Student: The target is a hexosyltransferase from the rosids, a group of flowering plants.
Target sequence: MIYLDGDIQVYDNIDHLFDLPDGHFYAVMDCFCEKTWSHTPQYKIGYCQQCPEKVQWPTSELGPPPSLYFNAGMFVFEPDLETYHDLLNTLKVTPPTPFAEQDYLNMFFRKIYKPIPLAYNLVLAMLWRHPENVELDKVKVVHYCAAVSLIIQISIKGFD
The binder is a 76-residue minibinder.
Starting sequence, our first template: GESLDELIEKFKSYLVRLFRGEEYTEETFREASKLLKKVLRKAKESPPNEKTIKKIRILILAFAEYKARYAAKNAQ

Predicted structure:
């Protein structure tokens, strides 16, 4: 299953993502540089998973680095039927804010999350937050709004 | 004159600077608008390939975001 938020534009074919191995949740890493992260240690020291070499995580002082955190505006996942129903039922009672739903999904899939390249979900802010990571020629999907419609559009495409 | 690729890079670099510096003034909005107009005019004169068109379309979306932030900042 490939999920795409309602506020996206697709510029290239992404069907090859259906060939990714099952058992993982595939999504693009989010950015810790936004003010929504201002209360976190990673934001305060300038650490971001999108450019971990710029500011290295001080393990001796702060313990292990934060877990990888994905943007939920696009993802690839092949659920079994029980997992699919559990996910839908939980999302129905989750507050309808994009942040609450994205936090829930990150908790739910933490152990099986595998990052995929930024080209599959370019959040526009990456153009100025991490311009060194953006190759416009390779971009396949652009996301220009928060994933508010995440609740509405979980679909199974080409799989049963 | 400047090539289309040079104008695109100039426009992209300017928008990046404006977002990073949070520069939402009448002058910077006018300059960004002028750069975009130059890009579009140059592209009409000699239609570019698909990869270049994609870059321009993505930057138009980035400019739409800049315009929204400019309007919000200057409405207060």
């Amino acid at each position: 299953m490939i999920y795409l938020d309602g506020d996206i534009q697709v510029y290239d074919n992404i069907d090859h993502l259906f060939d990714l191995p099952d058992g993982h949740f595939y999504a693009v890493m989010d950015c810790f540089c936004e003010k929504t992260w201002s209360h976190t240690p990673q934001y305060k020291i300038g650490y971001c998973q999108q450019c971990p070499e710029k500011v290295q995580w001080p393990t001796s002082e702060l313990g292990p680095p934060p877990s990888l955190y994905f943007n939920a505006g696009m993802f690839v996942f092949e659920p079994d039927l029980e997992t699919y129903h559990d996910l839908l039922n939980t999302l129905k009672v989750t507050p309808p804010t994009p942040f609450a739903e994205q936090d829930y999904l990150n908790m739910f899939f933490r152990k099986i999350y595998k990052p995929i390249p930024l080209a599959y979900n370019l959040v526009l802010a990456m153009l100025w937050r991490h311009p060194e990571n953006v190759e416009l020629d390779k971009v396949k999907v652009v996301h220009y709004c928060a994933a508010v419609s995440l609740i509405i559009q979980i679909s199974i495409k080409g799989f049963d | 004159g400047e090539s289309l690729d040079e104008l695109i890079e100039k426009f992209k670099s300017y928008l990046v600077r404006l977002f990073r510096g949070e520069e939402y003034t009448e002058e910077t909005f006018r300059e960004a608008s002028k750069l975009l107009k130059k890009v579009l005019r140059k592209a009409k004169e000699s239609p570019p390939n698909e990869k270049t068109i994609k870059k321009i379309r993505i930057l138009i979306l980035a400019f739409a975001e800049y315009k929204a932030r400019y309007a919000a900042k200057n409405a207060q």
Everything said here about structure or binding is computed by a model; none of it has been measured.

Student: The first design combines K54R/L59F/L61V, all on the binder's helix 3. In the template, K54 packs against the target's Y11 and D137, forms a salt bridge with D12 and H-bonds to the backbone of D137 and V139. L59 only grazes L136, and L61 packs on L124. Is this variant predicted to be a stronger or weaker binder than the template?

Tutor: Much weaker, by prediction, so the template stays. The model gives no trustworthy pose, so the new contacts are unknown. K54R keeps the positive charge, so charge alone doesn't explain the drop, and three edits together can't be told apart.

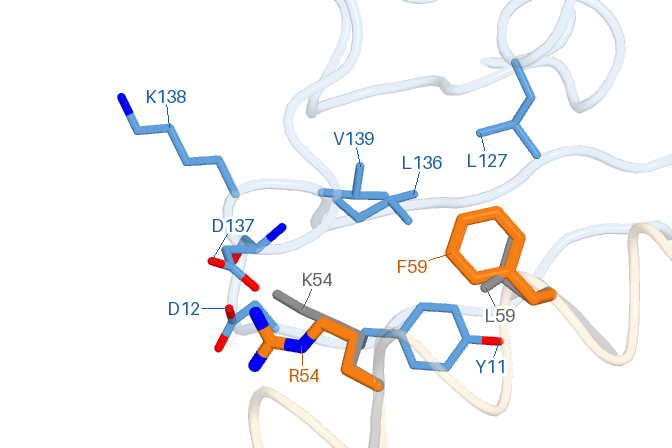
K54R and L59F laid onto the earlier design's pose, with the old side chains gray, the new ones orange and target residues in blue, including Y11, D12, L136 and D137. Here and below, any dashes link polar atoms that lie close in one sampled model; only those that persist from model to model count as bonds in the text.

Student: Next is F19D/R20Q/A62V. On helix 1, F19 packs on the target's W128, while R20 H-bonds to W128's backbone and packs on P131. A62, on helix 3, lightly touches L124 and L127. Should I expect this trio to boost binding?

Tutor: No, expect a steep predicted decline; the template is unchanged. Again there is no reliable pose to read. F19D puts a charge where a greasy ring met W128, which probably hurts, but the trio doesn't isolate it.

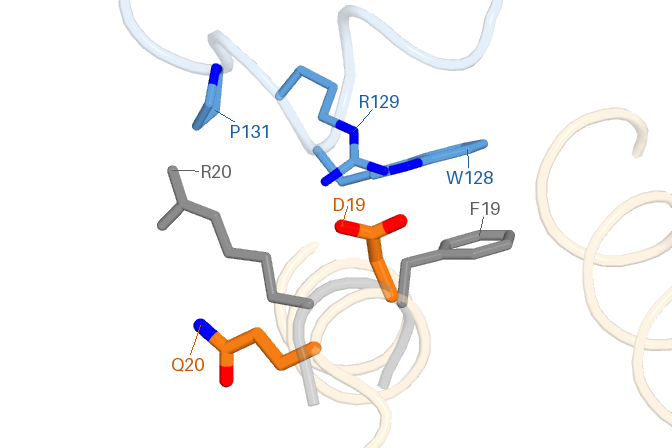
F19D and R20Q laid onto the earlier design's pose, near target residues W128, R129 and P131.

Student: Now F19L alone. F19 is the helix 1 residue packed on the target's W128. Assuming the variant were built, would it beat the template at binding the target?

Tutor: Most likely, yes, according to the predictions, and it becomes the new template. L19 still packs on W128. Elsewhere, K12 now packs on L136, E65 packs on W128, and R69 forms a salt bridge with E34. A plausible reading is that the smaller greasy side chain keeps the W128 contact while letting the binder settle into these extra ones.

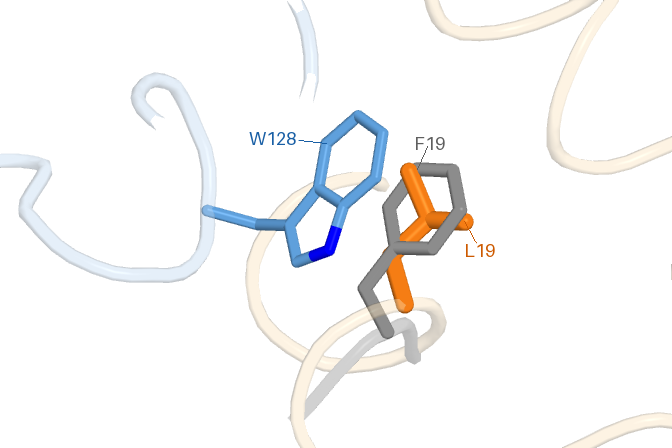
F19L beside target residue W128, with the old binder laid onto the new pose.

Student: The next design is I53F/L61W/A64W, all on helix 3. I53 packs on the target's F159, L61 on L124, Y144 and I152, and A64 on I152. True or false: these edits make the binder a weaker binder of the target?

Tutor: True, it is predicted to become much weaker, and the template stays. No dependable pose comes out. All three edits add bulk where the side chains already touch the target, so crowding is a fair guess, though not one we can pin on any single edit.

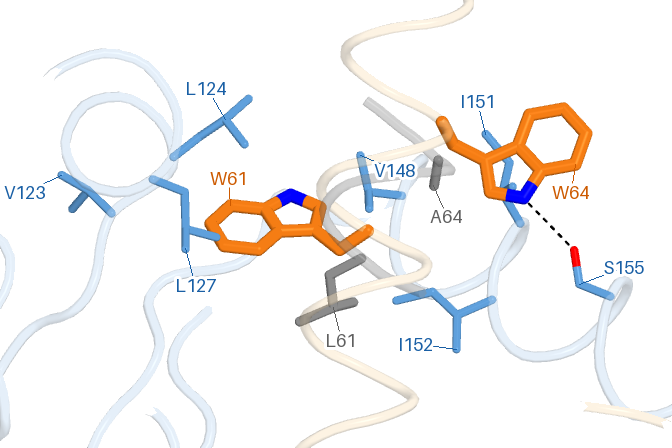
L61W and A64W near target residues L124, L127, V148, I151 and I152.

Student: Take K54E by itself. In this template K54 packs on the target's Y11 and D137 and H-bonds to the backbone of D137 and V139. How would you characterise its effect on binding?

Tutor: Unfavourable: predicted binding suffers, and the edit is dropped. E54 still packs on Y11, but the D137 contact and both H-bonds are gone. The likely reason is charge, since a negative side chain should be repelled by the acidic D137.

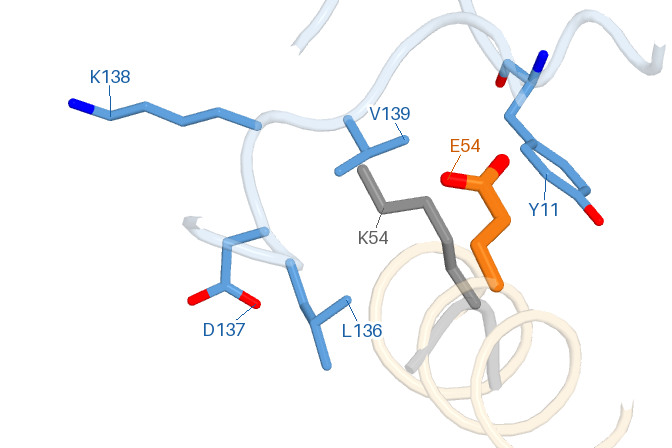
K54E near target residues Y11, L136, D137 and V139.

Student: K54 comes up again in K54L/I58W/A62Y. Its contacts are as before. I58 packs on the target's Y11, L136, V139 and V142, and A62 lightly touches L124 and L127. Claim: this variant is a better binder than the template. Agree or disagree?

Tutor: Disagree; it is predicted to bind far worse, and the template holds. The pose can't be trusted. K54L gives up the positive charge near D137 while the other two edits add large rings, and any of these could be to blame.

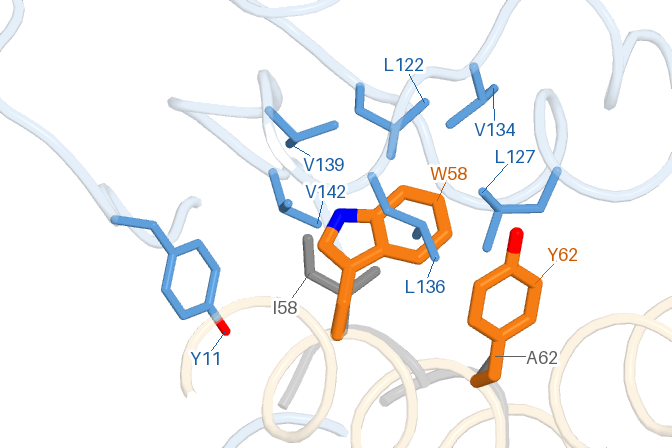
I58W and A62Y near target residues Y11, L127, L136, V139 and V142.

Student: L59K is a single edit on helix 3. L59 has only a slight contact with the target's L127. Is the variant predicted to be stronger or weaker than the template?

Tutor: Weaker, by a wide margin in the model, so L59 stays. There is no credible pose, and so slight a contact doesn't explain so large a loss. Perhaps swapping a greasy residue for a charged one disturbs the binder itself, but that is only a guess.

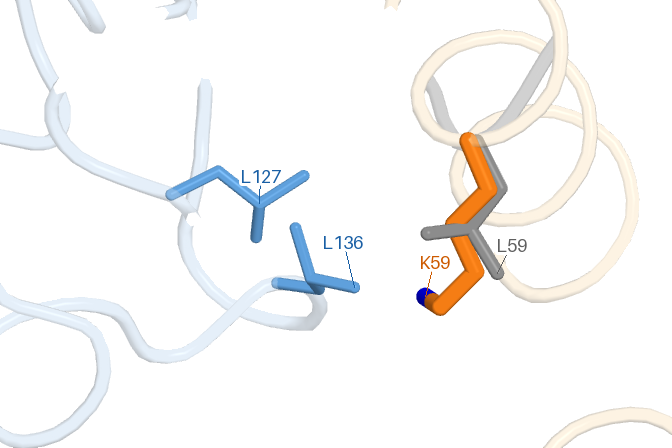
L59K laid onto the earlier design's pose, near target residues L127 and L136.

Student: Then A64E, also on helix 3. A64 packs on the target's I152. Should I expect it to boost binding?

Tutor: No, expect a large predicted decline; the template keeps A64. E64 does gain local contacts, packing on I151 and I152 and H-bonding to S155. Yet E65 loses W128 and R69 loses its salt bridge with E34. A charged side chain is probably a poor match for those two isoleucines.

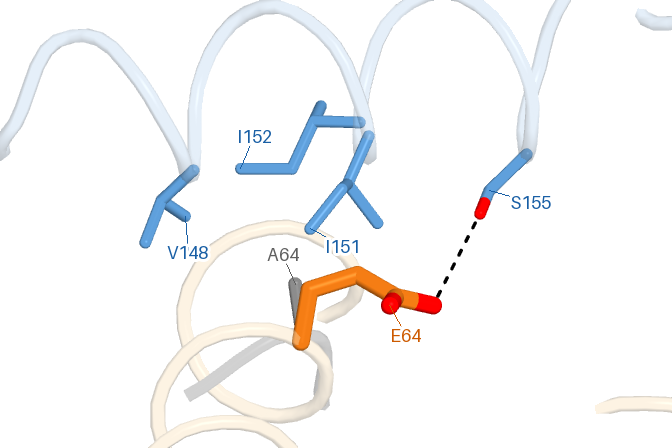
A64E near target residues V148, I151, I152 and S155.

Student: Now I60A, one turn earlier on the same helix. I60 just brushes the target's S155. If it were built, would it beat the template?

Tutor: Probably not; it is predicted to fall far short, and I60 remains. With no confident placement, we can't see what replaces the old contact. Alanine removes most of a greasy side chain, which may matter, but the light touch on S155 doesn't account for the size of the drop.

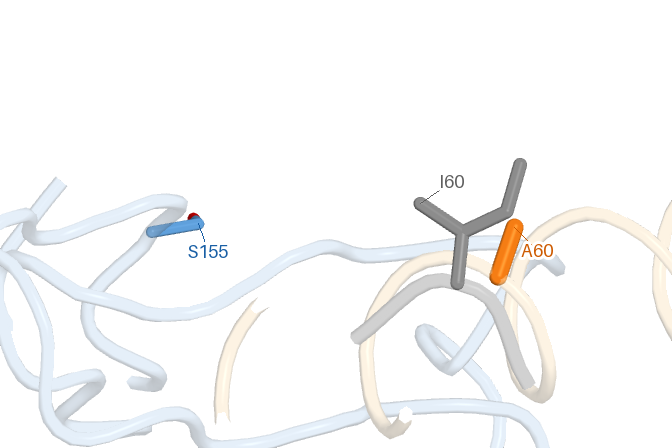
I60A near target residue S155.

Student: R69H is next, towards the end of helix 3. R69 forms a salt bridge with the target's E34, though it also sits near the like-charged R129. True or false: the edit makes the binder weaker?

Tutor: True, it is predicted to become weaker, so R69 stays. H69 has no lasting contact with the target, and R20's new packing on P131 doesn't make up for it. Histidine is mostly uncharged at neutral pH, so losing the charge pairing with E34 is the likely cost.

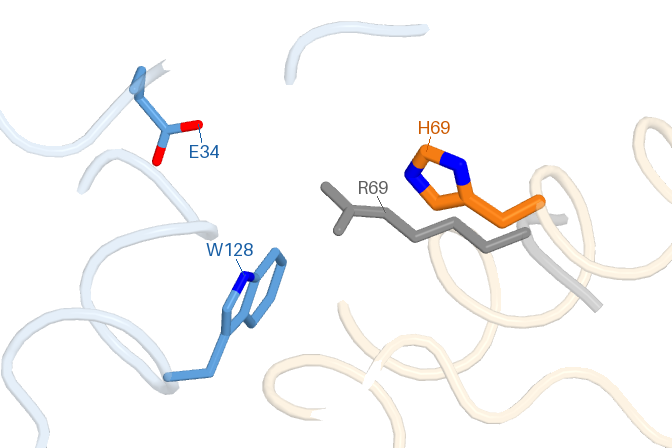
R69H near target residues E34 and W128.

Student: What about K55F? K55, on helix 3, packs on the target's L136 and forms a salt bridge with D137. Characterise the effect on binding.

Tutor: Strongly unfavourable: predicted binding drops a long way, and the template is kept. F55 packs on both L136 and D137, but K12 loses its contact with L136. The ring probably can't replace the lysine's charge beside D137.

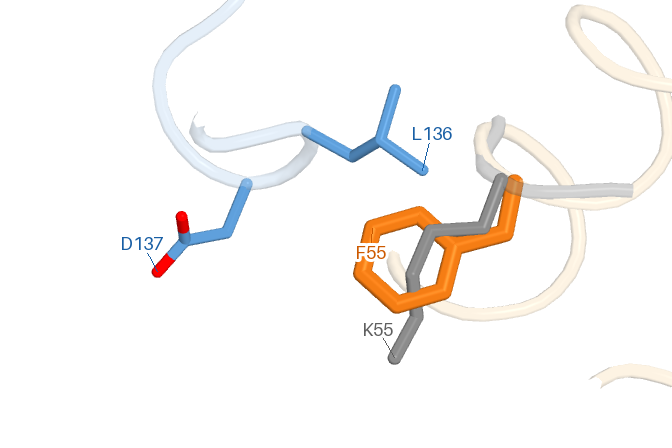
K55F near target residues L136 and D137.

Student: The next design is L40H/R57K/E65Y. L40, on helix 2, packs on the target's F159. On helix 3, R57 packs on Y11 and forms a salt bridge with D160, and E65 packs on W128. Claim: it binds better than the template. Agree or disagree?

Tutor: Disagree; the model has it binding much worse, and nothing is carried forward. No usable pose is available. R57K keeps its charge, whereas L40H swaps a greasy side chain for a polar one next to F159. That may hurt, but the trio leaves it unproven.

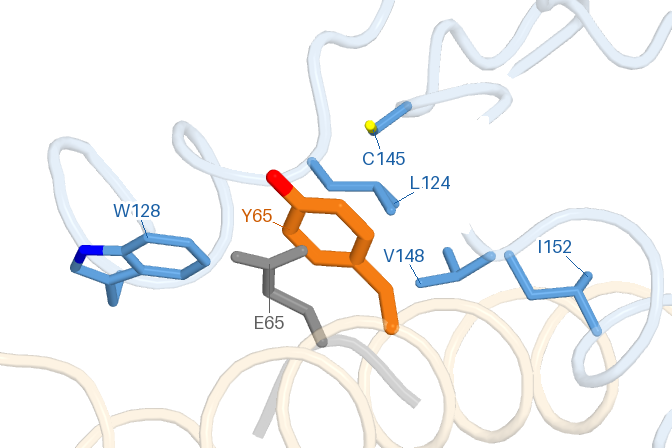
E65Y near target residues L124, W128, V148 and I152.

Student: Back on helix 1, V16I. V16 packs on the target's W128. Stronger or weaker than the template?

Tutor: Stronger, the model predicts, and this is the new template. I16 still packs on W128, and R57 now also packs on F159. The slightly larger greasy side chain probably covers W128 better.

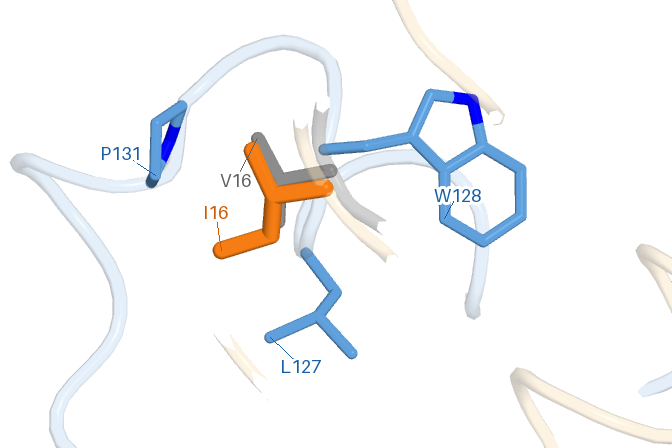
V16I near target residues L127, W128 and P131.

Student: Now K51V/R57E/L61G, all on helix 3. K51 has no lasting target contact. R57 packs on the target's Y11 and F159 and pairs with D160, while L61 packs on L124, V142 and I152. Should I expect a boost?

Tutor: Yes, a boost is predicted, and all three edits enter the template. V51 packs on D137, and E57 H-bonds to Y11 and packs on Y11, I152 and I156. G61 has only faint contacts. I16 reaches L127, R20 H-bonds to R129's backbone and A43 packs on F159, while I58 loses Y11 and V139 and I60 loses F159. The gains may outweigh the losses, but no single edit can take the credit.

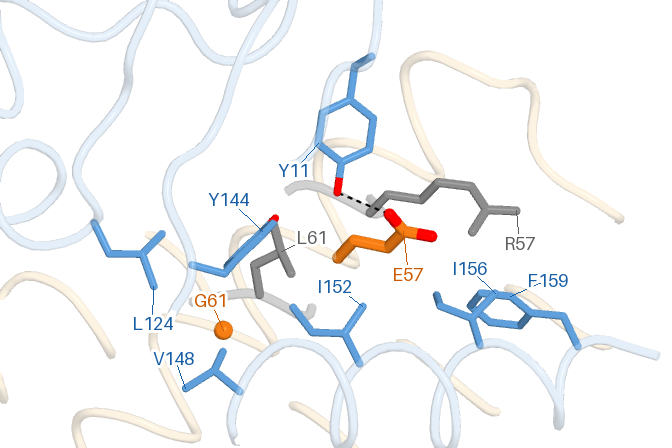
R57E and L61G near target residues Y11, L124, I152, I156 and F159.

Student: K37E sits on helix 2, where K37 has no lasting target contact. Would the variant beat the template?

Tutor: Probably not; the two are predicted to be about even, so the template stays. E37 doesn't engage the target either, so even a reversed charge seems to matter little there.

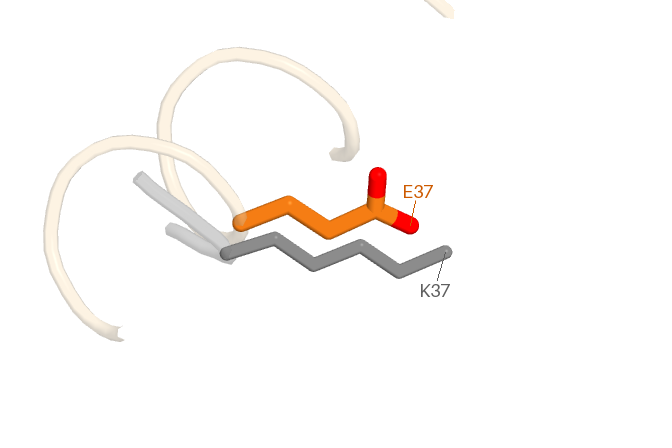
K37E, with no target residue close enough to be drawn.

Student: Next, L19M/L40I/I60V. L19 packs on the target's W128, L40 on F159, and I60 on I152, S155 and I156. True or false: this makes the binder weaker?

Tutor: True, it is predicted to become weaker, and the template is unchanged. M19 and I40 keep their contacts, but V60 holds only I152. R20 also loses its H-bond to R129's backbone, and K44 its packing on G158. Valine's smaller size may explain the loss at 60, though the edits weren't separated.

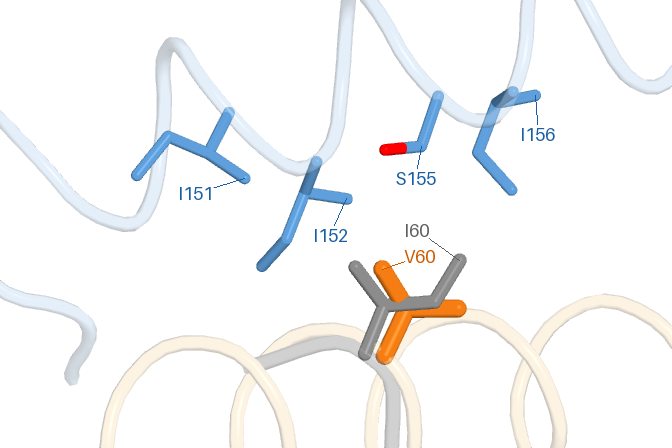
I60V near target residues I151, I152, S155 and I156.

Student: And Y66F, on helix 3, where Y66 has no lasting contact with the target? Characterise its effect.

Tutor: Neutral: predicted binding is about unaltered, and the template stands. F66 makes no lasting contact either. I56 loses its packing on F159, apparently at little cost.

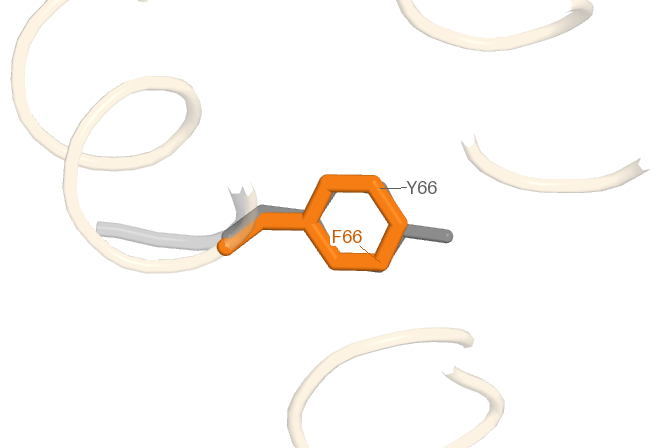
Y66F, with no target residue close enough to be drawn.

Student: So which design finishes best?

Tutor: The template that carries F19L, V16I and K51V/R57E/L61G. It is predicted to bind far better than the start.
Final sequence: GESLDELIEKFKSYLIRLLRGEEYTEETFREASKLLKKVLRKAKESPPNEVTIKKIEILIGAFAEYKARYAAKNAQ

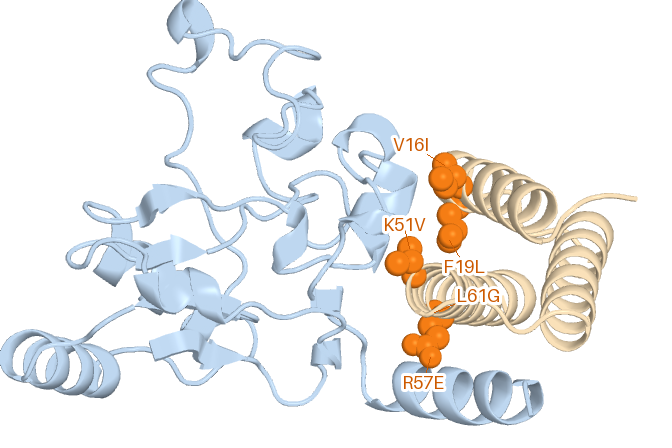
The whole final complex, with the target pale blue, the binder pale orange and the side chains that differ from the start shown as orange spheres.

Student: What does this target want from a binder, then?

Tutor: On helix 1, the predictions favor medium-sized greasy side chains against the target's W128: isoleucine over valine at 16, and leucine over phenylalanine at 19. R20 adds H-bonds to the backbone of W128 and R129.

On helix 3, they favor positive charge near D137. K54 outdoes glutamate and K55 outdoes phenylalanine, even though that ring still packs there. R69 earns its place opposite E34. Further along the target, around I151, I152 and S155, keep A64 small and uncharged, and keep I60 rather than alanine. L59 should stay greasy rather than become lysine, although its target contacts don't show why.

Other lessons are less certain. V51, E57 and G61 are favored only as a set. Large rings at 58, 61, 62 and 64 appear only in designs predicted to do much worse, but always alongside other edits. L40 packs on F159, and its replacements were likewise never tested alone.

Positions 37 and 66, away from the target, tolerate the changes tried. So the predictions favor keeping the lysines by D137, fitting greasy side chains of modest size around W128, and avoiding negative charge at 54 and 64.